# Substitutions in a minibinder against a VOC domain-containing protein

This site on a VOC domain-containing protein asks one small binder to accommodate several kinds of chemistry. Its strands present aromatic rings, methionine and histidine alongside charged groups, while its loops add a tryptophan and more acidic residues. The problem is to cover the nonpolar surface without stripping water from polar groups that then find no partner.

Target sequence: MPFKPAGYTTVSPYLIVDGASRTIDFLTRVLGATELRRFPDGQGKLMHSEVRIGDTVVMIADGAEGWPPIPAHVHVYVEDVDATFKLALESGATAVQEPTKKDDPDKRGGIKDAGGTTWWIATKVE

Starting binder, 64 residues: GEPVMKKVSVEVDGYTVNYYAAKGMDEALAKVVDSKGRQVEPPMAVPDEDLSPEVLRRIREVLQ

All structures here are computer models, and every effect on binding is predicted from them rather than measured. Each trial alters the current lead, initially the starting binder, and is compared with it.

## 1. Pro43→His

Prediction: Pro43→His in the binder greatly weakens binding to the target. The loop proline rests against target His48 and hydrogen-bonds to it through the backbone. With histidine, no reliable bound arrangement emerges, possibly because the larger side chain does not fit. Pro43 stays.

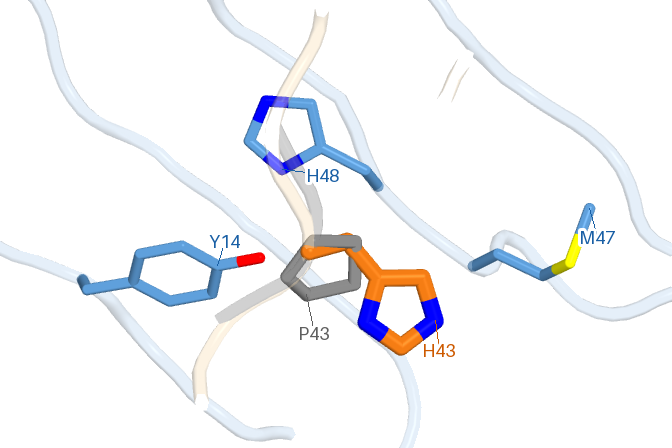
Binder Pro43→His, with the old side chain in gray, the new one in orange, and target Tyr14, Met47 and His48 in blue. Dashes in these pictures mark polar contacts in a single prediction; the text counts only contacts that most of the models share.

## 2. Val40→Thr and Glu41→Ser

Carrying Val40→Thr and Glu41→Ser, the binder is predicted to hold the target more strongly than the current lead does. Both loop positions only graze target Trp67, before and after, so their contacts do not explain the gain. Small hydroxyl-bearing side chains may suit this edge of the interface. Both substitutions carry forward.

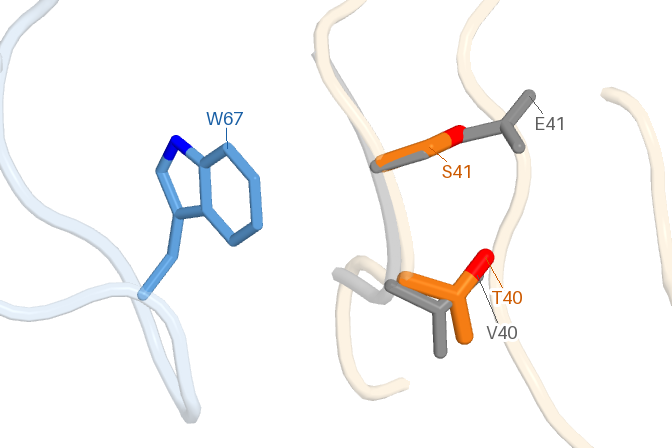
Binder Val40→Thr and Glu41→Ser with target Trp67.

## 3. Met5→Phe and Tyr20→Gln

Met5→Phe with Tyr20→Gln: a large predicted impairment of binding. In a binder loop, Met5 touches target Pro40, and phenylalanine reaches Phe39 as well. On the binder's second strand, glutamine keeps tyrosine's contact with target Met47. Losing an aromatic face against methionine could be costly, but the two effects cannot be separated. Neither substitution is kept.

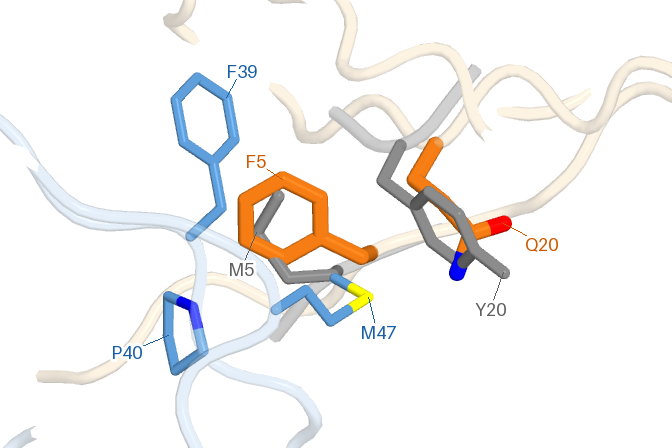
Binder Met5→Phe and Tyr20→Gln with target Phe39, Pro40 and Met47.

## 4. Leu29→Gln and Pro43→Val

Note: Leu29→Gln with Pro43→Val is expected to weaken the complex severely. Leu29, on the binder's third strand, nestles against target Phe39, Met47 and His48, while binder Pro43 now meets target Tyr14 and His48. The variant cannot be placed with confidence. A polar amide in a largely nonpolar patch is a plausible cause, though branched valine may also disturb the loop. Both are dropped.

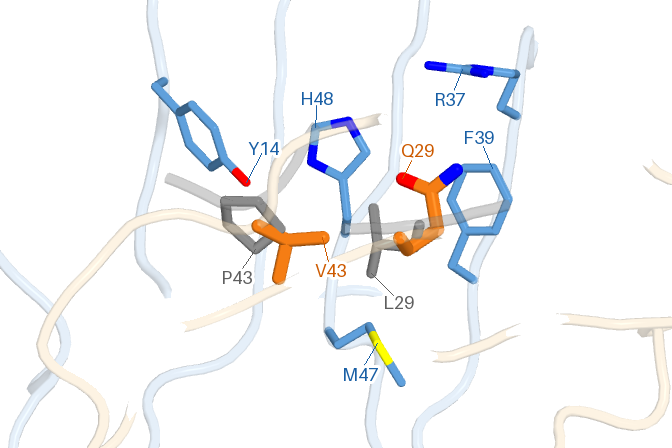
Binder Leu29→Gln and Pro43→Val with target Tyr14, Phe39, Met47 and His48.

## 5. Met5→Ile and Lys31→Pro

Prediction: Met5→Ile and Lys31→Pro in the binder sharply weaken binding. Beforehand, Met5 lies against target Pro40 and Lys31 brushes target Met47. Afterward, the binding mode is uncertain. Proline lacks a backbone NH and may disrupt the binder's third strand, although isoleucine could contribute. The current lead stands.

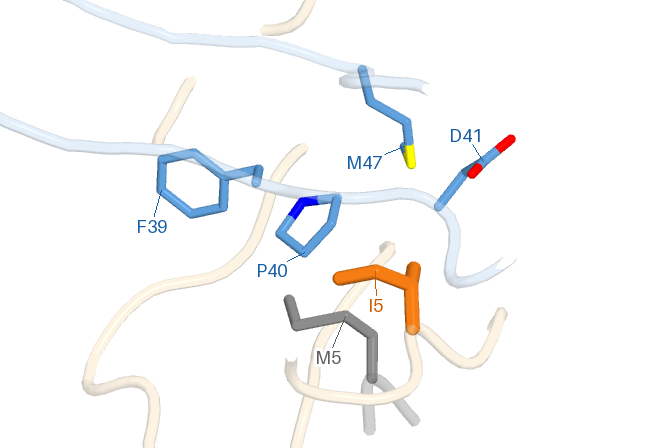
Binder Met5→Ile with target Phe39, Pro40, Asp41 and Met47.

## 6. Ala45→Trp

With Ala45→Trp, the binder's modelled interaction is far weaker than the current lead's. Alanine, on the fourth strand, touches target Phe39, and tryptophan adds target Arg37 and His48. However, binder Glu27 loses target Phe39, and binder Pro42 loses target Tyr14. The bulky indole seems to gain its contacts by displacing others. Ala45 remains.

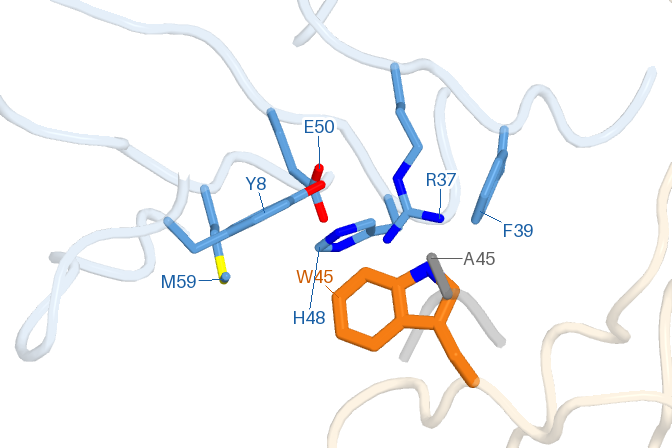
Binder Ala45→Trp with target residues including Arg37, Phe39 and His48.

## 7. Gln39→Leu and Thr40→Ala

Gln39→Leu with Thr40→Ala: a predicted impairment. In this binder loop, leucine lies against target Trp67 as glutamine does, while alanine gives up threonine's faint contact with that ring. Both substitutions remove polar groups that the loop may need, and neither can be singled out. The pair is discarded.

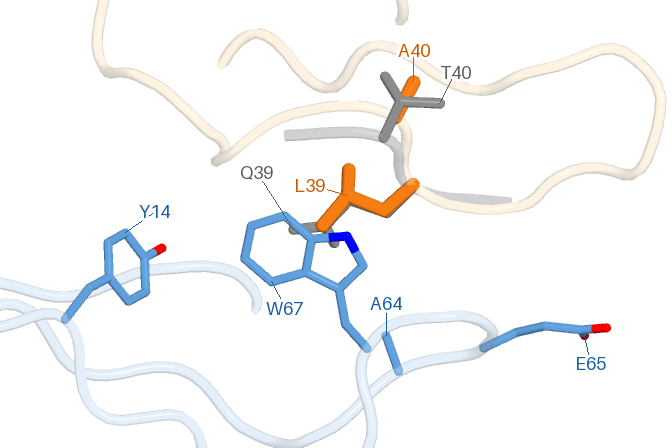
Binder Gln39→Leu and Thr40→Ala with target Tyr14, Ala64, Glu65 and Trp67.

## 8. Lys23→Glu and Pro43→Ala

Note: Lys23→Glu with Pro43→Ala is expected to strengthen the complex. Binder loop position 23 makes no lasting target contact with either side chain. At position 43, proline's packing against target Tyr14 and His48 gives way to backbone hydrogen bonds with both. Alanine is small and frees a backbone NH, which may explain the gain, though the charge reversal could also matter. Both join the current lead.

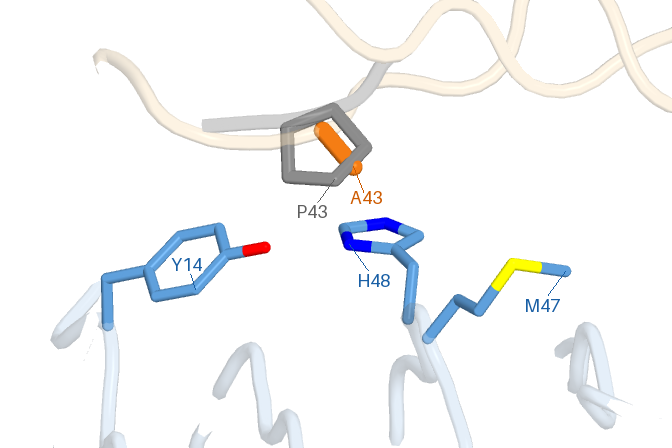
Binder Pro43→Ala with target Tyr14, Met47 and His48.

## 9. Gln39→Asp

Prediction: Gln39→Asp in the binder greatly weakens binding. Glutamine leans on target Trp67, and its backbone hydrogen-bonds to that of target Glu65. The aspartate variant yields no dependable model of the complex. A short carboxylate would probably cover the indole poorly and might repel the glutamate. Gln39 is retained.

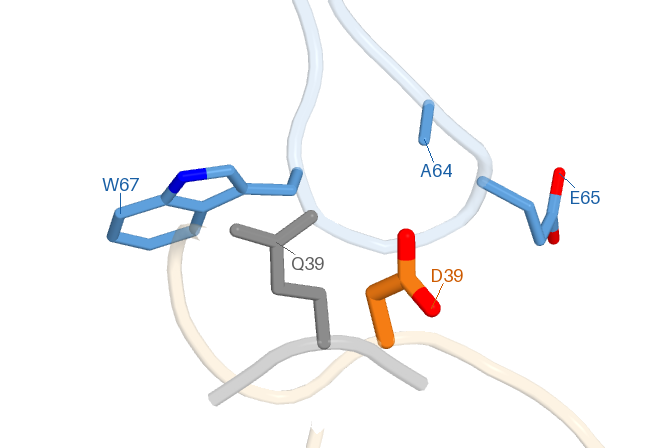
Binder Gln39→Asp with target Ala64, Glu65 and Trp67.

## 10. Ala28→Ile and Leu29→Phe

Carrying Ala28→Ile and Leu29→Phe, the binder is computed to bind far more weakly than the current lead. Position 28 loses its marginal contact with target Phe39, while position 29 still meets target Phe39, Met47 and His48. Binder Met5 gains target Gly42, but binder Ala43 loses its hydrogen bond to target His48, and binder Ala45 leaves target Phe39. Extra bulk on the third strand may shift how the binder sits. Neither is adopted.

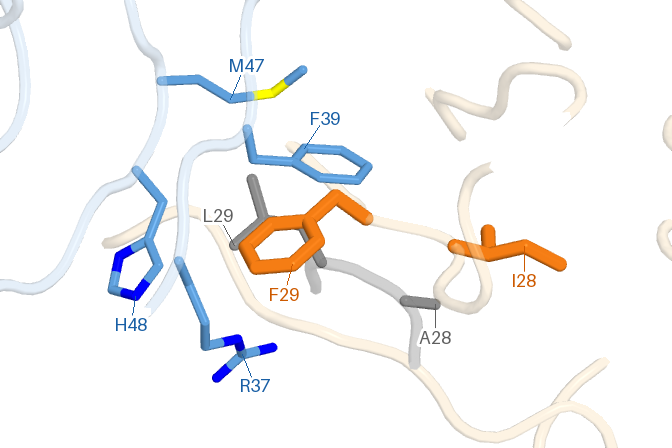
Binder Leu29→Phe and Ala28→Ile with target Arg37, Phe39, Met47 and His48.

## 11. Met5→His

Met5→His: a large predicted loss of affinity. In the current lead, methionine spans target Phe39 and Pro40. Histidine reaches only the latter, and binder Pro3 loses its own contact with target Pro40. A flexible nonpolar chain may seat this loop better than a polar ring can. Met5 stays.

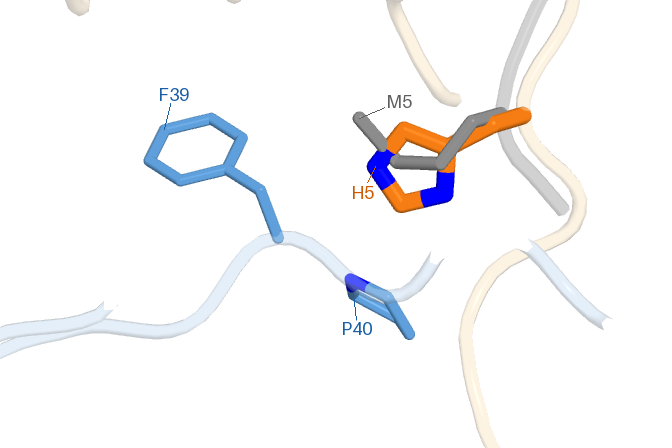
Binder Met5→His with target Phe39 and Pro40.

## 12. Ala28→Leu and Leu29→Met

Note: Ala28→Leu with Leu29→Met is expected to weaken the complex greatly. Methionine keeps leucine's target partners, Phe39, Met47 and His48, while position 28 drifts out of contact. Binder Lys31 and Ala43 gain packing against target Met47, but Ala43 loses its hydrogen bond to target His48, and binder Met5 leaves target Pro40. As in trial 10, reshaping this pair appears to unsettle the surrounding fit. Both are set aside.

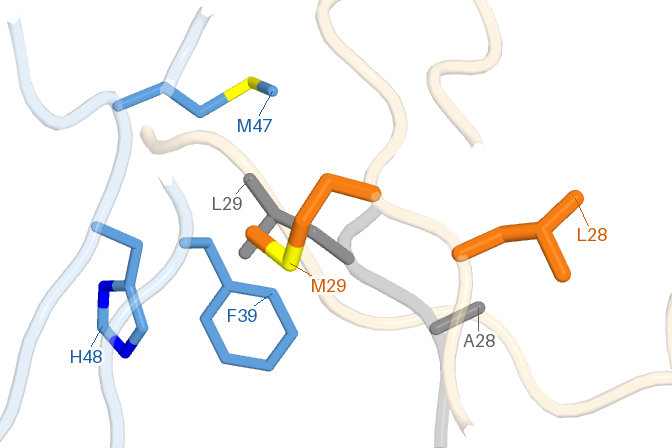
Binder Leu29→Met and Ala28→Leu with target Phe39, Met47 and His48.

## 13. Ser41→Glu and Met44→Ile

Prediction: Ser41→Glu and Met44→Ile in the binder severely weaken binding. Position 41 skims target Trp67 either way. On the binder's fourth strand, Met44 reaches target Met59, a contact the shorter isoleucine does not sustain. That loss, the restored negative charge, or both may be responsible. The current lead is unchanged.

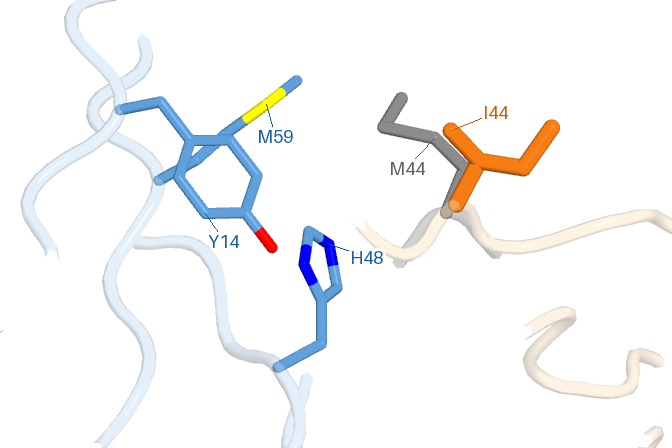
Binder Met44→Ile with target Tyr14, His48 and Met59.

## 14. Glu27→Gln

With Glu27→Gln, the binder's predicted interaction roughly matches the current lead's. Glutamate, on the third strand, touches target Arg37 and Phe39 and forms a salt bridge with the arginine. Glutamine keeps only the packing against Arg37. The charge pair seems to add little, perhaps because water competes for both partners. Glu27 stays.

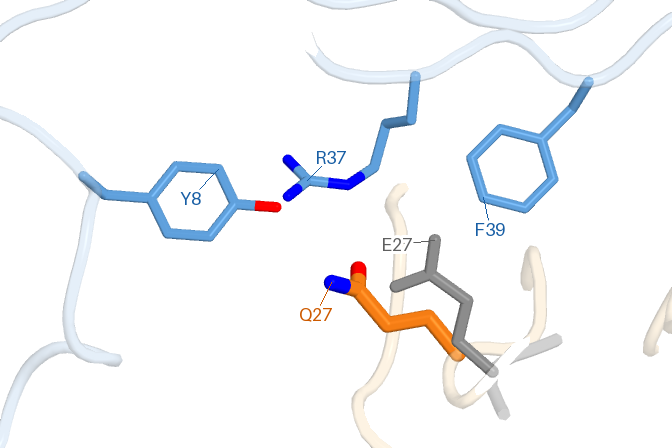
Binder Glu27→Gln with target Tyr8, Arg37 and Phe39.

## 15. Lys31→Met

Lys31→Met: a predicted improvement in binding. Lysine only grazes target Met47 and Ala64, whereas methionine settles against Met47, and binder Ala43 gains packing against target His48. Meanwhile, binder Arg38 loses target Gly66, and binder Gln39 loses its backbone hydrogen bond to target Glu65. Giving the target's methionine an uncharged, flexible neighbor apparently outweighs those losses. Met31 carries forward.

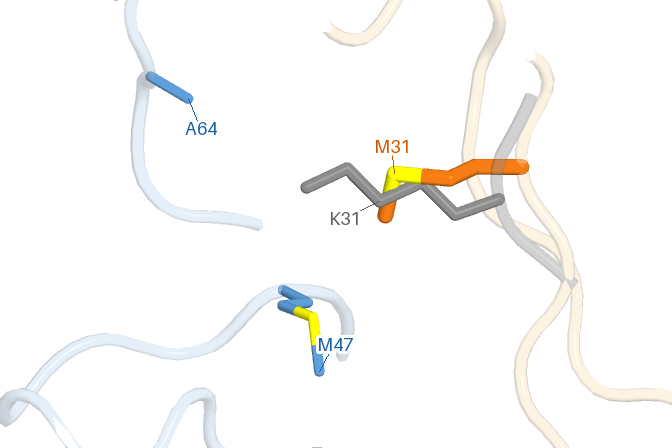
Binder Lys31→Met with target Met47 and Ala64.

## 16. Tyr20→His

Note: Tyr20→His is expected to weaken the complex sharply. Histidine still touches target Met47, but binder Ala43 loses its packing against target His48. Consistent with trial 3, tyrosine's broad ring may cover methionine better than a smaller, more polar side chain does. Tyr20 is kept.

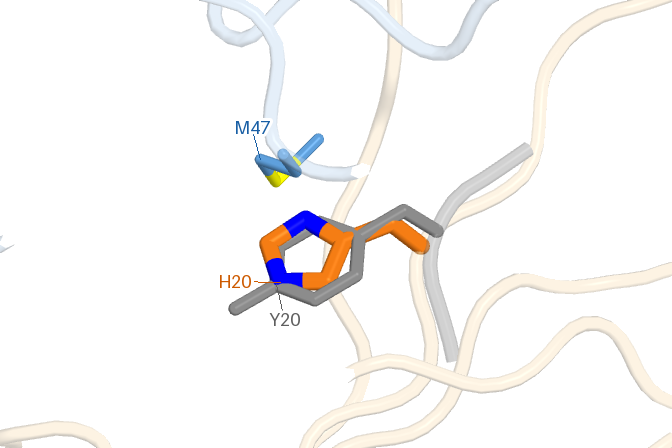
Binder Tyr20→His with target Met47.

## 17. Thr40→Val

Prediction: Thr40→Val in the binder weakens binding. Both side chains make only glancing contact with target Trp67, yet binder Ala43 again loses its packing against target His48. This reversal isolates part of trial 2 and supports a contribution from threonine itself. Because the shapes are similar, its hydroxyl may help by organizing or solvating the loop. Thr40 remains.

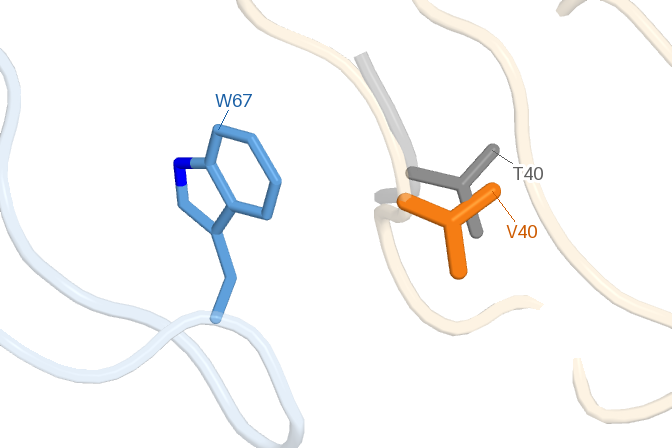
Binder Thr40→Val with target Trp67.

## The final design and what the target favors

The best design comes from trial 15 and carries Lys23→Glu, Lys31→Met, Val40→Thr, Glu41→Ser and Pro43→Ala. It is predicted to bind far better than the starting binder, with a confidently modelled interface.

Final sequence: GEPVMKKVSVEVDGYTVNYYAAEGMDEALAMVVDSKGRQTSPAMAVPDEDLSPEVLRRIREVLQ

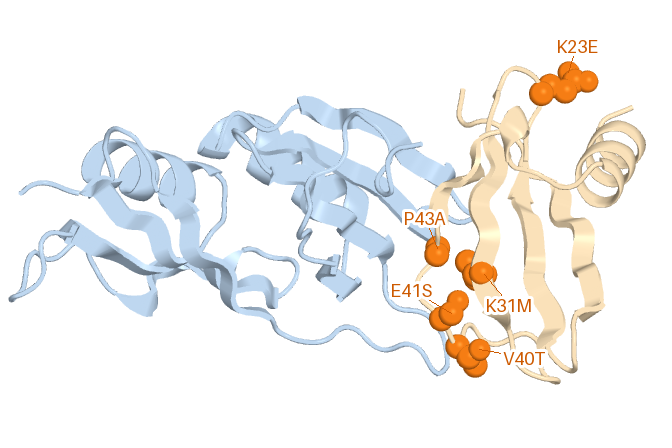
The whole final complex, with the target in pale blue, the binder in pale orange, and side chains that differ from the start as orange spheres.

The predictions favor closely fitted nonpolar cover for target Phe39, Met47 and His48. The binder supplies it with leucine at 29, tyrosine's ring at 20, methionines at 25 and 31, and a small alanine at 45. They also favor alanine at binder position 43, tested only alongside Glu23, where the backbone hydrogen-bonds to target Tyr14.

Around this center, binder Gln39 and Pro42 cover target Trp67, with polar Thr40 preferred beside them, and binder Glu2 and Pro3 meet target Pro40. Methionine is favored at binder position 5, although it is not among the final model's steady contacts. Opposite target Arg37, glutamate and glutamine serve about equally at binder position 27.

The predictions argue against bulk at binder positions 43 and 45, histidine at 5 or 20, and aspartate at 39. Paired substitutions also caution against proline at 31 and against reshaping 28 and 29. On this target, an added contact is not enough to improve predicted binding, since the surrounding fit around Phe39 and His48 appears to matter more.